# Side-chain replacements in a minibinder against a bacterial ABM domain-containing protein

Target sequence: MAIVVKYDVQGMDASRYDEIIRQLAAIGQGEPDGRMYHICYGDSERLQVIDVFEDYDRLNAFGQQLLPILQRLGIEVQPEAIEVYNIIEGRAD

Starting binder sequence: NAIFEDPEFKRVLSELSEEKQKQFSFYVNSVIPMDPEKIEQAKEFLEKAEKEVAKSEEDLEILKKLSELVLEDLRRRAREARARQ

Backbone model:
């Protein structure tokens, strides 16, 4: 069962977001197993993230890698995991 | 993470369905990297997690016990960190 993760990030601008992505890639977690979608949105001074993972096991494994990076960078998050009811793929022209 | 190996934590956690165990474990993992000096923030976070996971008053009682074990672990780690300074 897929899981939506809303991170509710505090104080993340574009340079901090890019650094998180760089550090994840450096440890082989740039395309983590089981993450179906990664969406970063909002103002470049106050970015937010939504992920969709295929299950809790994959989500919890990724979290073990992500959260220490956020802590070292001083990025506070209040993550929430919400079970997916349905996903309907759209069409973008 | 050492809290997941604590016998009392494991015993209490097992009173929940496997689904709730995994769901609450997500929140426990999210707390562990937090600065242990921010215990009140961790407490508030865990209280929200309890409400998100609980489907009954029985669930909530079990989850509150789990949260207290996590908070005791965070307080112990904070004391150990100060002792090294």
């Amino acid at each position: 069962m897929a899981i939506v993760v809303k991170y509710d990030v505090q104080g993340m601008d574009a340079s901090r977001y890019d650094e998180i992505i760089r550090q994840l890639a450096a440890i082989g977690q740039g395309e983590p197993d089981g993450r179906m979608y990664h969406i970063c949105y909002g103002d470049s001074e106050r970015l937010q993230v939504i992920d969709v993972f295929e299950d809790y096991d994959r989500l919890n494994a990724f979290g073990q890698q992500l959260l220490p990076i956020l802590q070292r960078l001083g990025i506070e998050v209040q993550p929430e995991a919400i079970e997916v009811y349905n996903i309907i793929e759209g069409r973008a022209d | 993470n050492a809290i997941f190996e604590d016998p009392e934590f494991k015993r209490v956690l097992s009173e929940l369905s496997e689904e709730k165990q995994k769901q609450f474990s997500f929140y426990v993992n999210s707390v562990i990297p937090m600065d242990p000096e921010k215990i009140e923030q961790a407490k508030e976070f865990l209280e929200k997690a309890e409400k998100e996971v609980a489907k009954s008053e029985e669930d909530l009682e079990i989850l509150k016990k789990l949260s207290e074990l996590v908070l005791e672990d965070l307080r112990r780690r904070a004391r150990e960190a100060r002792a090294r300074q």

All structures and changes in binding described here were predicted by computation, and none was confirmed by measurement.

## Binder helices 2 and 3

With Ser30Glu, the binder's affinity was predicted to fall. Binder Ser30 had packed against target Pro79, and the variant gave no reliable binding pose. A carboxylate was probably costly to bury beside the nonpolar proline ring.

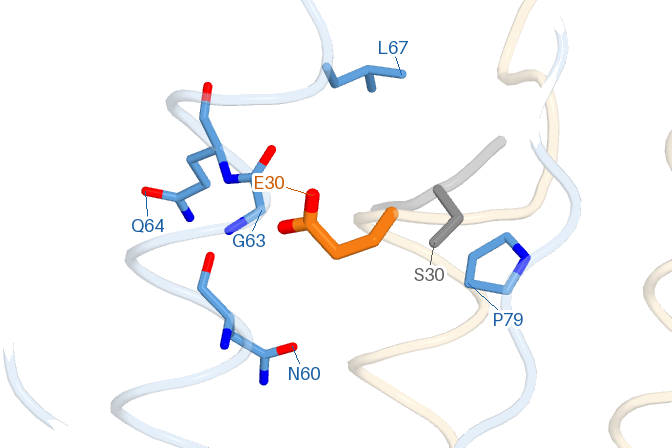
Ser30Glu near target Leu67 and Pro79, with the old side chain in gray, the new one in orange and target residues in blue. The close-ups each come from a single predicted structure, whose polar contacts are dashed; a bond that most other predictions lack is treated as absent in the text.

The replacement Lys22His lowered predicted affinity. Binder Lys22 had rested against target Tyr56 and Asp57, forming a salt bridge with the latter. The variant could not be placed with confidence, perhaps because histidine, shorter and mostly uncharged, could not maintain that bridge.

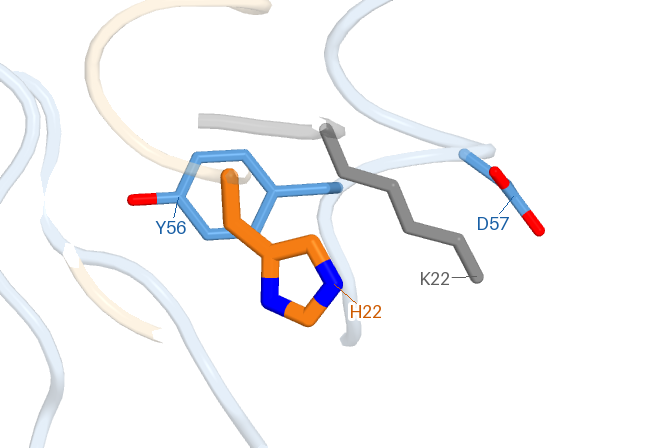
Lys22His beside target Tyr56 and Asp57.

A variant combining Tyr27Ala and Phe45Glu was computed to destabilize binding. Binder Tyr27 had hydrogen-bonded to the backbone of target Ala81, while Phe45, on binder helix 3, had covered target Gln78 and Pro79. No dependable pose emerged, and either the shortened side chain or the added charge could have been responsible.

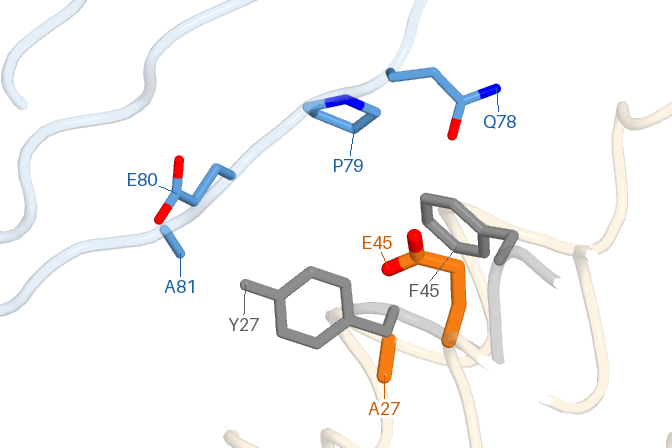
Tyr27Ala and Phe45Glu with target residues Gln78 to Ala81.

When the binder carried Phe26His, its expected affinity dropped. Binder Phe26 had contacted target Val5, Tyr56, Leu59, Pro79, Glu80 and Ala81, spanning strand and helix. The variant's placement was uncertain, suggesting that a smaller, polar ring suited this largely hydrophobic site poorly.

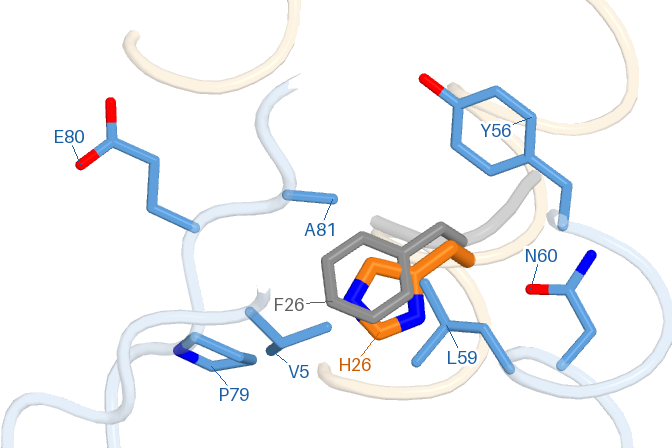
Phe26His among target Val5, Tyr56, Leu59, Pro79 and Ala81.

Introducing Pro33Phe raised predicted affinity greatly. Binder Pro33, in helix 2, had touched target Leu67 and Gln71. Phenylalanine packed against target Leu67 and Pro68 and kept a backbone hydrogen bond to Gln71. The ring plausibly buried more nonpolar surface, and removing proline may also have eased the helix. This variant became the parent sequence.

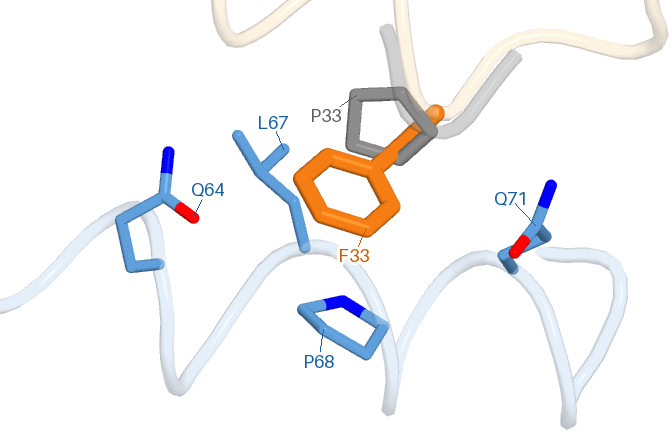
Pro33Phe beside target Leu67, Pro68 and Gln71.

For Lys22Leu, Gln23Lys, Phe33Tyr and Phe45Met together, the computed verdict was strongly destabilizing. In the parent sequence, binder Lys22 made both its salt bridge and a backbone hydrogen bond with target Asn60, Gln23 lay against target Tyr56, and both phenylalanines supplied packing. No credible pose remained. Leucine could not form the salt bridge, but the four effects were inseparable.

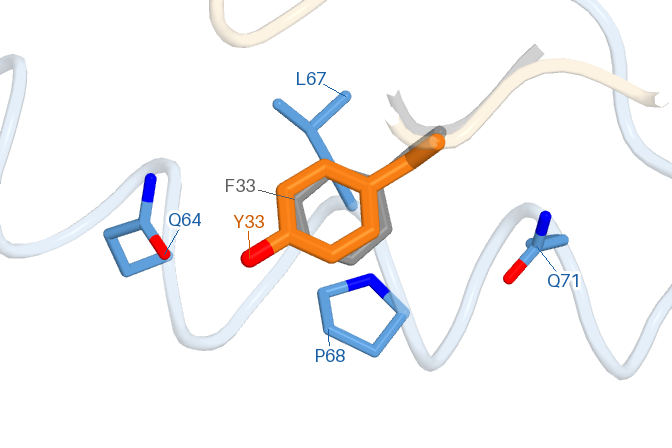
Phe33Tyr near target Leu67, Pro68 and Gln71, with the variant superposed on the parent's pose.

## The aromatic contacts and their surroundings

With Phe26Leu, affinity was predicted to fall steeply. The binder adopted a different pose, in which Leu26 met target Leu67 and Gln71 instead of the site around Val5 and Leu59. Hydrophobicity alone therefore seemed insufficient, and the size and flat shape of phenylalanine probably mattered.

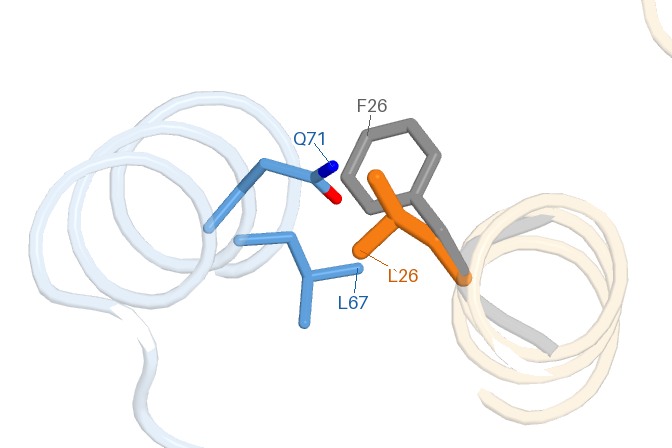
Phe26Leu near target Leu67 and Gln71, with the parent superposed on the variant's pose.

Phe33Tyr on its own left predicted affinity essentially unchanged. Tyrosine preserved the packing against target Leu67 and Pro68 and the backbone hydrogen bond to Gln71, and added packing against Gln71. The hydroxyl appeared tolerated, which pointed to the other three replacements in the earlier fourfold variant. The parent sequence kept Phe33.

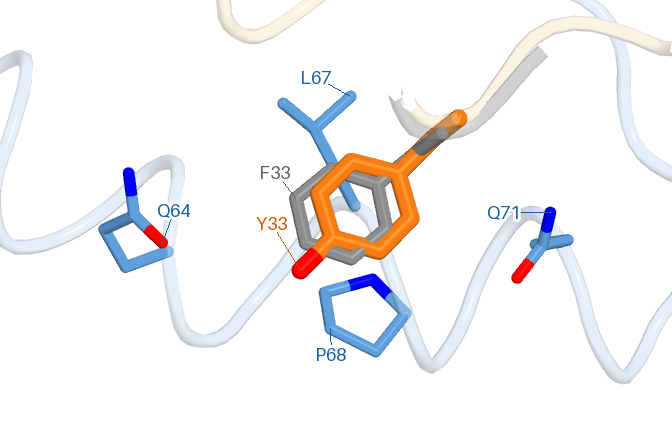
Phe33Tyr beside target Leu67, Pro68 and Gln71.

The pairing of Glu19Arg and Ser30Tyr was computed to be about neutral for binding. Binder Glu19 had made no persistent contact, whereas arginine packed and formed a salt bridge with target Glu83. Binder Tyr30 reached target Leu67 as well as Pro79. However, binder Phe26 lost contact with target Glu80, and binder Phe45 with target Gln78. Gains and losses may have cancelled, and the pair was not retained.

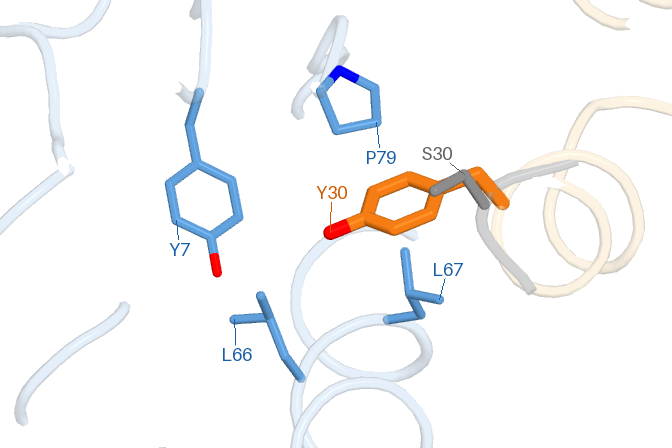
Ser30Tyr among target Tyr7, Leu66, Leu67 and Pro79.

When the binder carried Phe26Leu and Phe33Tyr, its expected affinity dropped sharply. Neither the Phe26 site nor the contacts around target Leu67 could be confirmed, as no reliable pose was found. The single replacements implicated Leu26 as the likely cause.

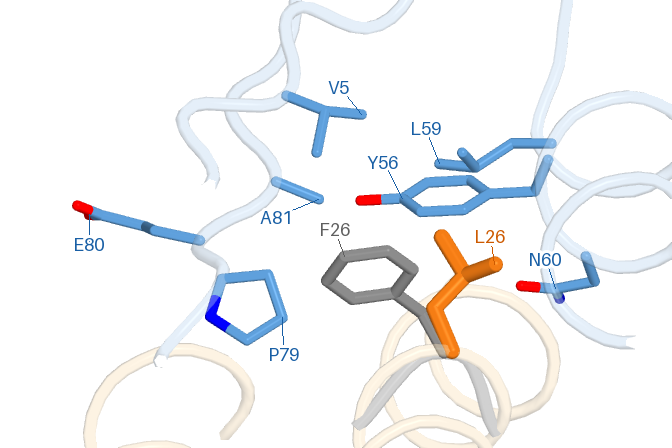
Phe26Leu near target Val5, Leu59 and Pro79, with the variant superposed on the parent's pose.

Introducing Phe33His and Phe45Val lowered predicted affinity. Binder His33 still lay against target Leu67 and Pro68 but lacked the backbone hydrogen bond to Gln71. Binder Val45, apparently too short to reach target Gln78 and Pro79, made no lasting contact. Either loss could have contributed.

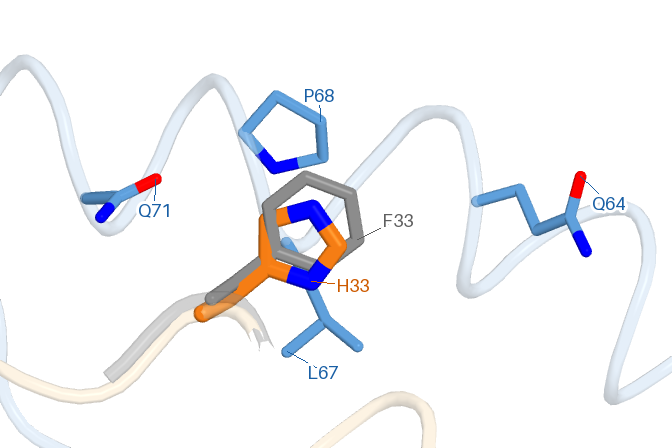
Phe33His beside target Leu67, Pro68 and Gln71.

For Lys22His with Phe26His, the computed verdict was destabilizing. The binder shifted, so that His22 packed and hydrogen-bonded with target Glu76, while His26 touched target Leu67 and Gln71 and hydrogen-bonded to the latter. These contacts apparently did not compensate for the Asp57 salt bridge and the original Phe26 site.

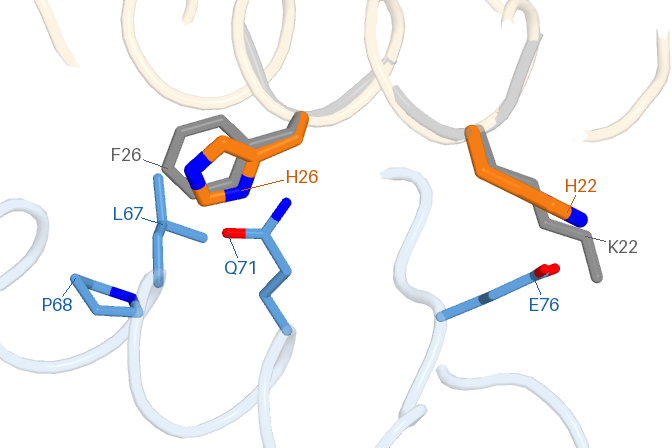
Lys22His and Phe26His near target Leu67, Gln71 and Glu76, with the parent superposed on the variant's pose.

With Ser25Ala, Tyr27Met, Phe33Ala and Leu74Ala, affinity was predicted to fall markedly, and the pose was unresolved. Binder Ser25 had only grazed target Asn60, and Leu74, in binder helix 4, had no regular target contact. Losing the Tyr27 hydrogen bond and the Phe33 ring offered likelier explanations, although an effect on the binder's fold remained possible.

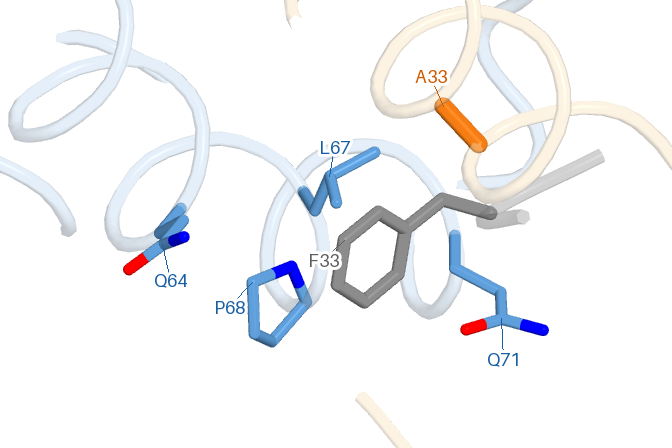
Phe33Ala near target Leu67, Pro68 and Gln71.

## Along the target-facing side of helix 2

Lys22Arg reduced predicted affinity. In the resulting pose, binder Arg22 merely brushed target Glu76, and the contacts with target Tyr56, Asp57 and Asn60 were gone. Positive charge alone was thus apparently not enough, and lysine's slimmer tip may have fitted better.

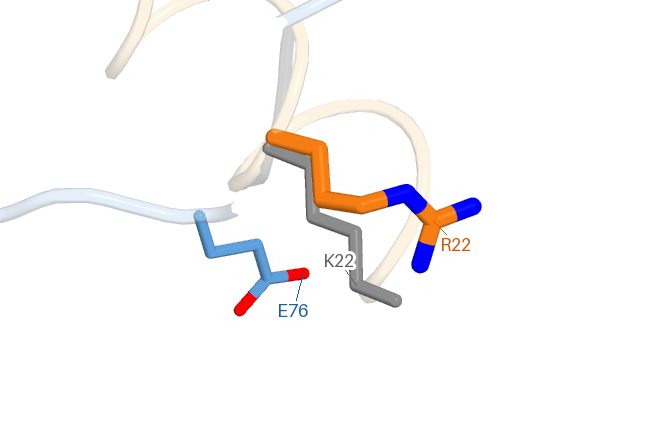
Lys22Arg near target Glu76, with the parent superposed on the variant's pose.

A variant bearing Gln23Asp, Phe26Met, Tyr27Gly and Phe33Glu was computed to destabilize binding severely, and yielded no trustworthy pose. It removed three aromatic rings from the binder, introduced acids where residues had met target Tyr56 and Leu67, and put flexible glycine into the helix. No single cause could be assigned.

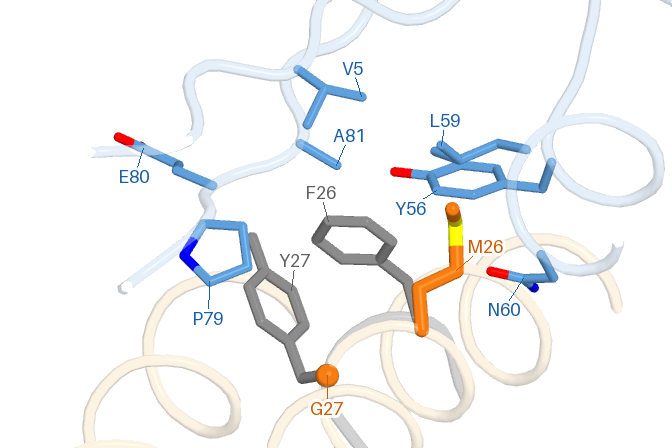
Phe26Met and Tyr27Gly near target Val5, Leu59, Pro79 and Ala81, with the variant superposed on the parent's pose.

When the binder carried Phe26Met, Tyr27Phe, Phe33Arg and Phe45Arg, its expected affinity was far lower, and its position could not be established. Phe27 lacked the hydroxyl presumed to bond to target Ala81, Met26 offered no ring, and the arginines replaced rings that had covered target Pro68 and Pro79. Any of these could have mattered.

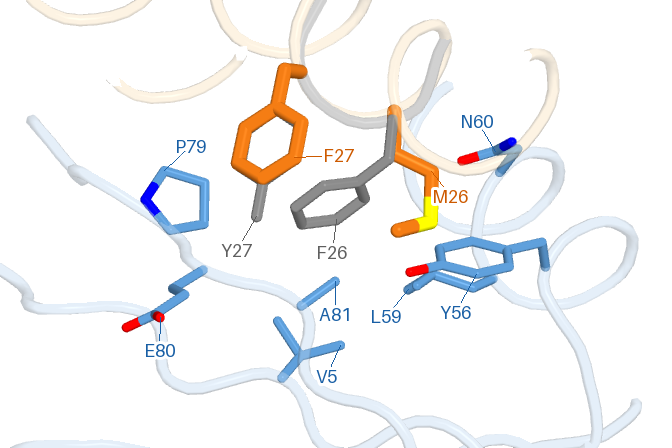
Phe26Met and Tyr27Phe near target Val5, Leu59, Pro79 and Ala81, with the variant superposed on the parent's pose.

Introducing Glu19Arg and Ser30Ala raised predicted affinity. Unlike the glutamate, binder Arg19 packed against target Met1 and Glu83 and formed a salt bridge with Glu83. Binder Ala30 maintained the contact with target Pro79, although binder Phe26 lost its contact with target Tyr56. Because Arg19 with Tyr30 had been neutral, compact, helix-favoring alanine seemed the better partner, but neither replacement was tested alone. This variant became the parent sequence.

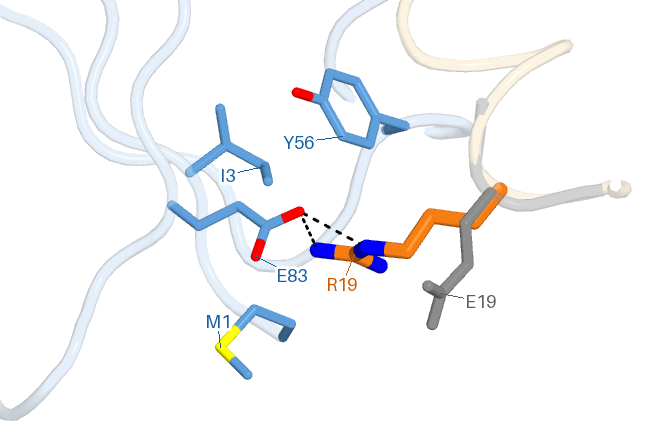
Glu19Arg beside target Met1, Ile3, Tyr56 and Glu83.

For Asn1Gln, Gln23His, Asn29Gln and Ala81Arg, the computed verdict was stabilizing. Binder His23 kept glutamine's packing against target Tyr56 and added hydrogen bonds to that residue and to the backbone of target Ala81. Binder Asn29 had only skimmed target Asn60, Gln64 and Leu67, whereas the longer Gln29 hydrogen-bonded to the Asn60 backbone. Binder residue 1 remained marginally in touch with target Gln64, and binder residue 81 still made no steady contact. Elsewhere, binder Tyr27 gained packing against target Glu80, while binder Arg19 lost packing against target Glu83 but kept the salt bridge. The new hydrogen bonds were a plausible, though unisolated, source of the gain. All four replacements were retained.

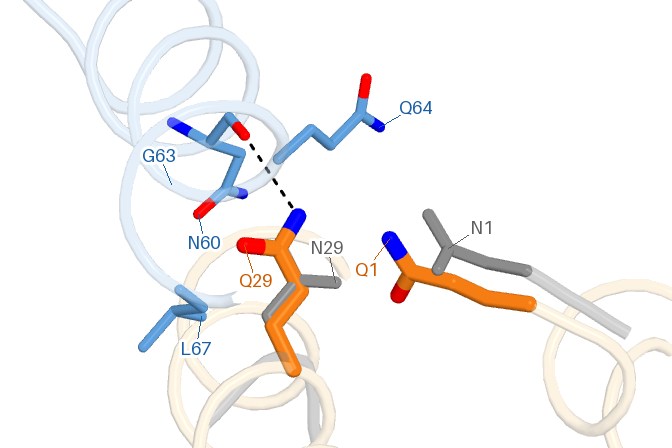
Asn29Gln and Asn1Gln near target Asn60, Gly63, Gln64 and Leu67.

## The interface as a whole

The best design carried Asn1Gln, Glu19Arg, Gln23His, Asn29Gln, Ser30Ala, Pro33Phe and Ala81Arg. It was predicted to bind far better than the starting design, with a confidently modelled interface.

Final binder sequence: QAIFEDPEFKRVLSELSERKQKHFSFYVQAVIFMDPEKIEQAKEFLEKAEKEVAKSEEDLEILKKLSELVLEDLRRRARERRARQ

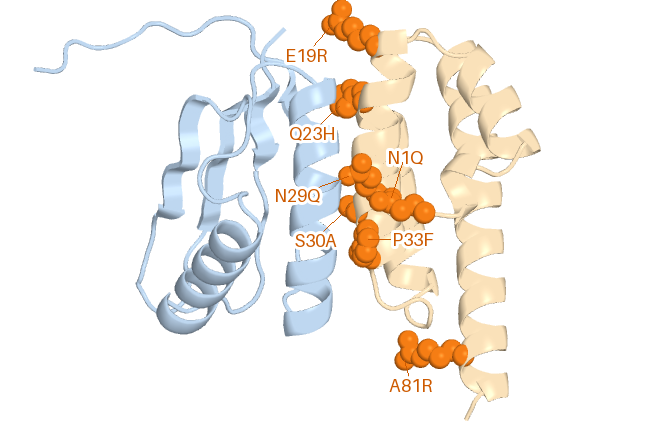
The final complex, with the target in pale blue, the binder in pale orange and side chains differing from the start as orange spheres.

The predictions favored an interface carried mainly by binder helix 2, with Phe26 against target Val5, Leu59 and Pro79 to Ala81, and phenylalanine or tyrosine at binder position 33 over target Leu67 and Pro68. Lysine was preferred at binder position 22, opposite target Asp57. Tyr27 and Phe45 appeared worth keeping for the target segment from Gln78 to Ala81, although they were changed only in combinations. Also on evidence from combinations, the predictions favored binder Arg19 facing target Glu83, a small nonpolar residue at position 30, and hydrogen-bonding His23 and Gln29. They argued against histidine or leucine at binder position 26, histidine or even arginine at 22, and acidic side chains against target Pro79.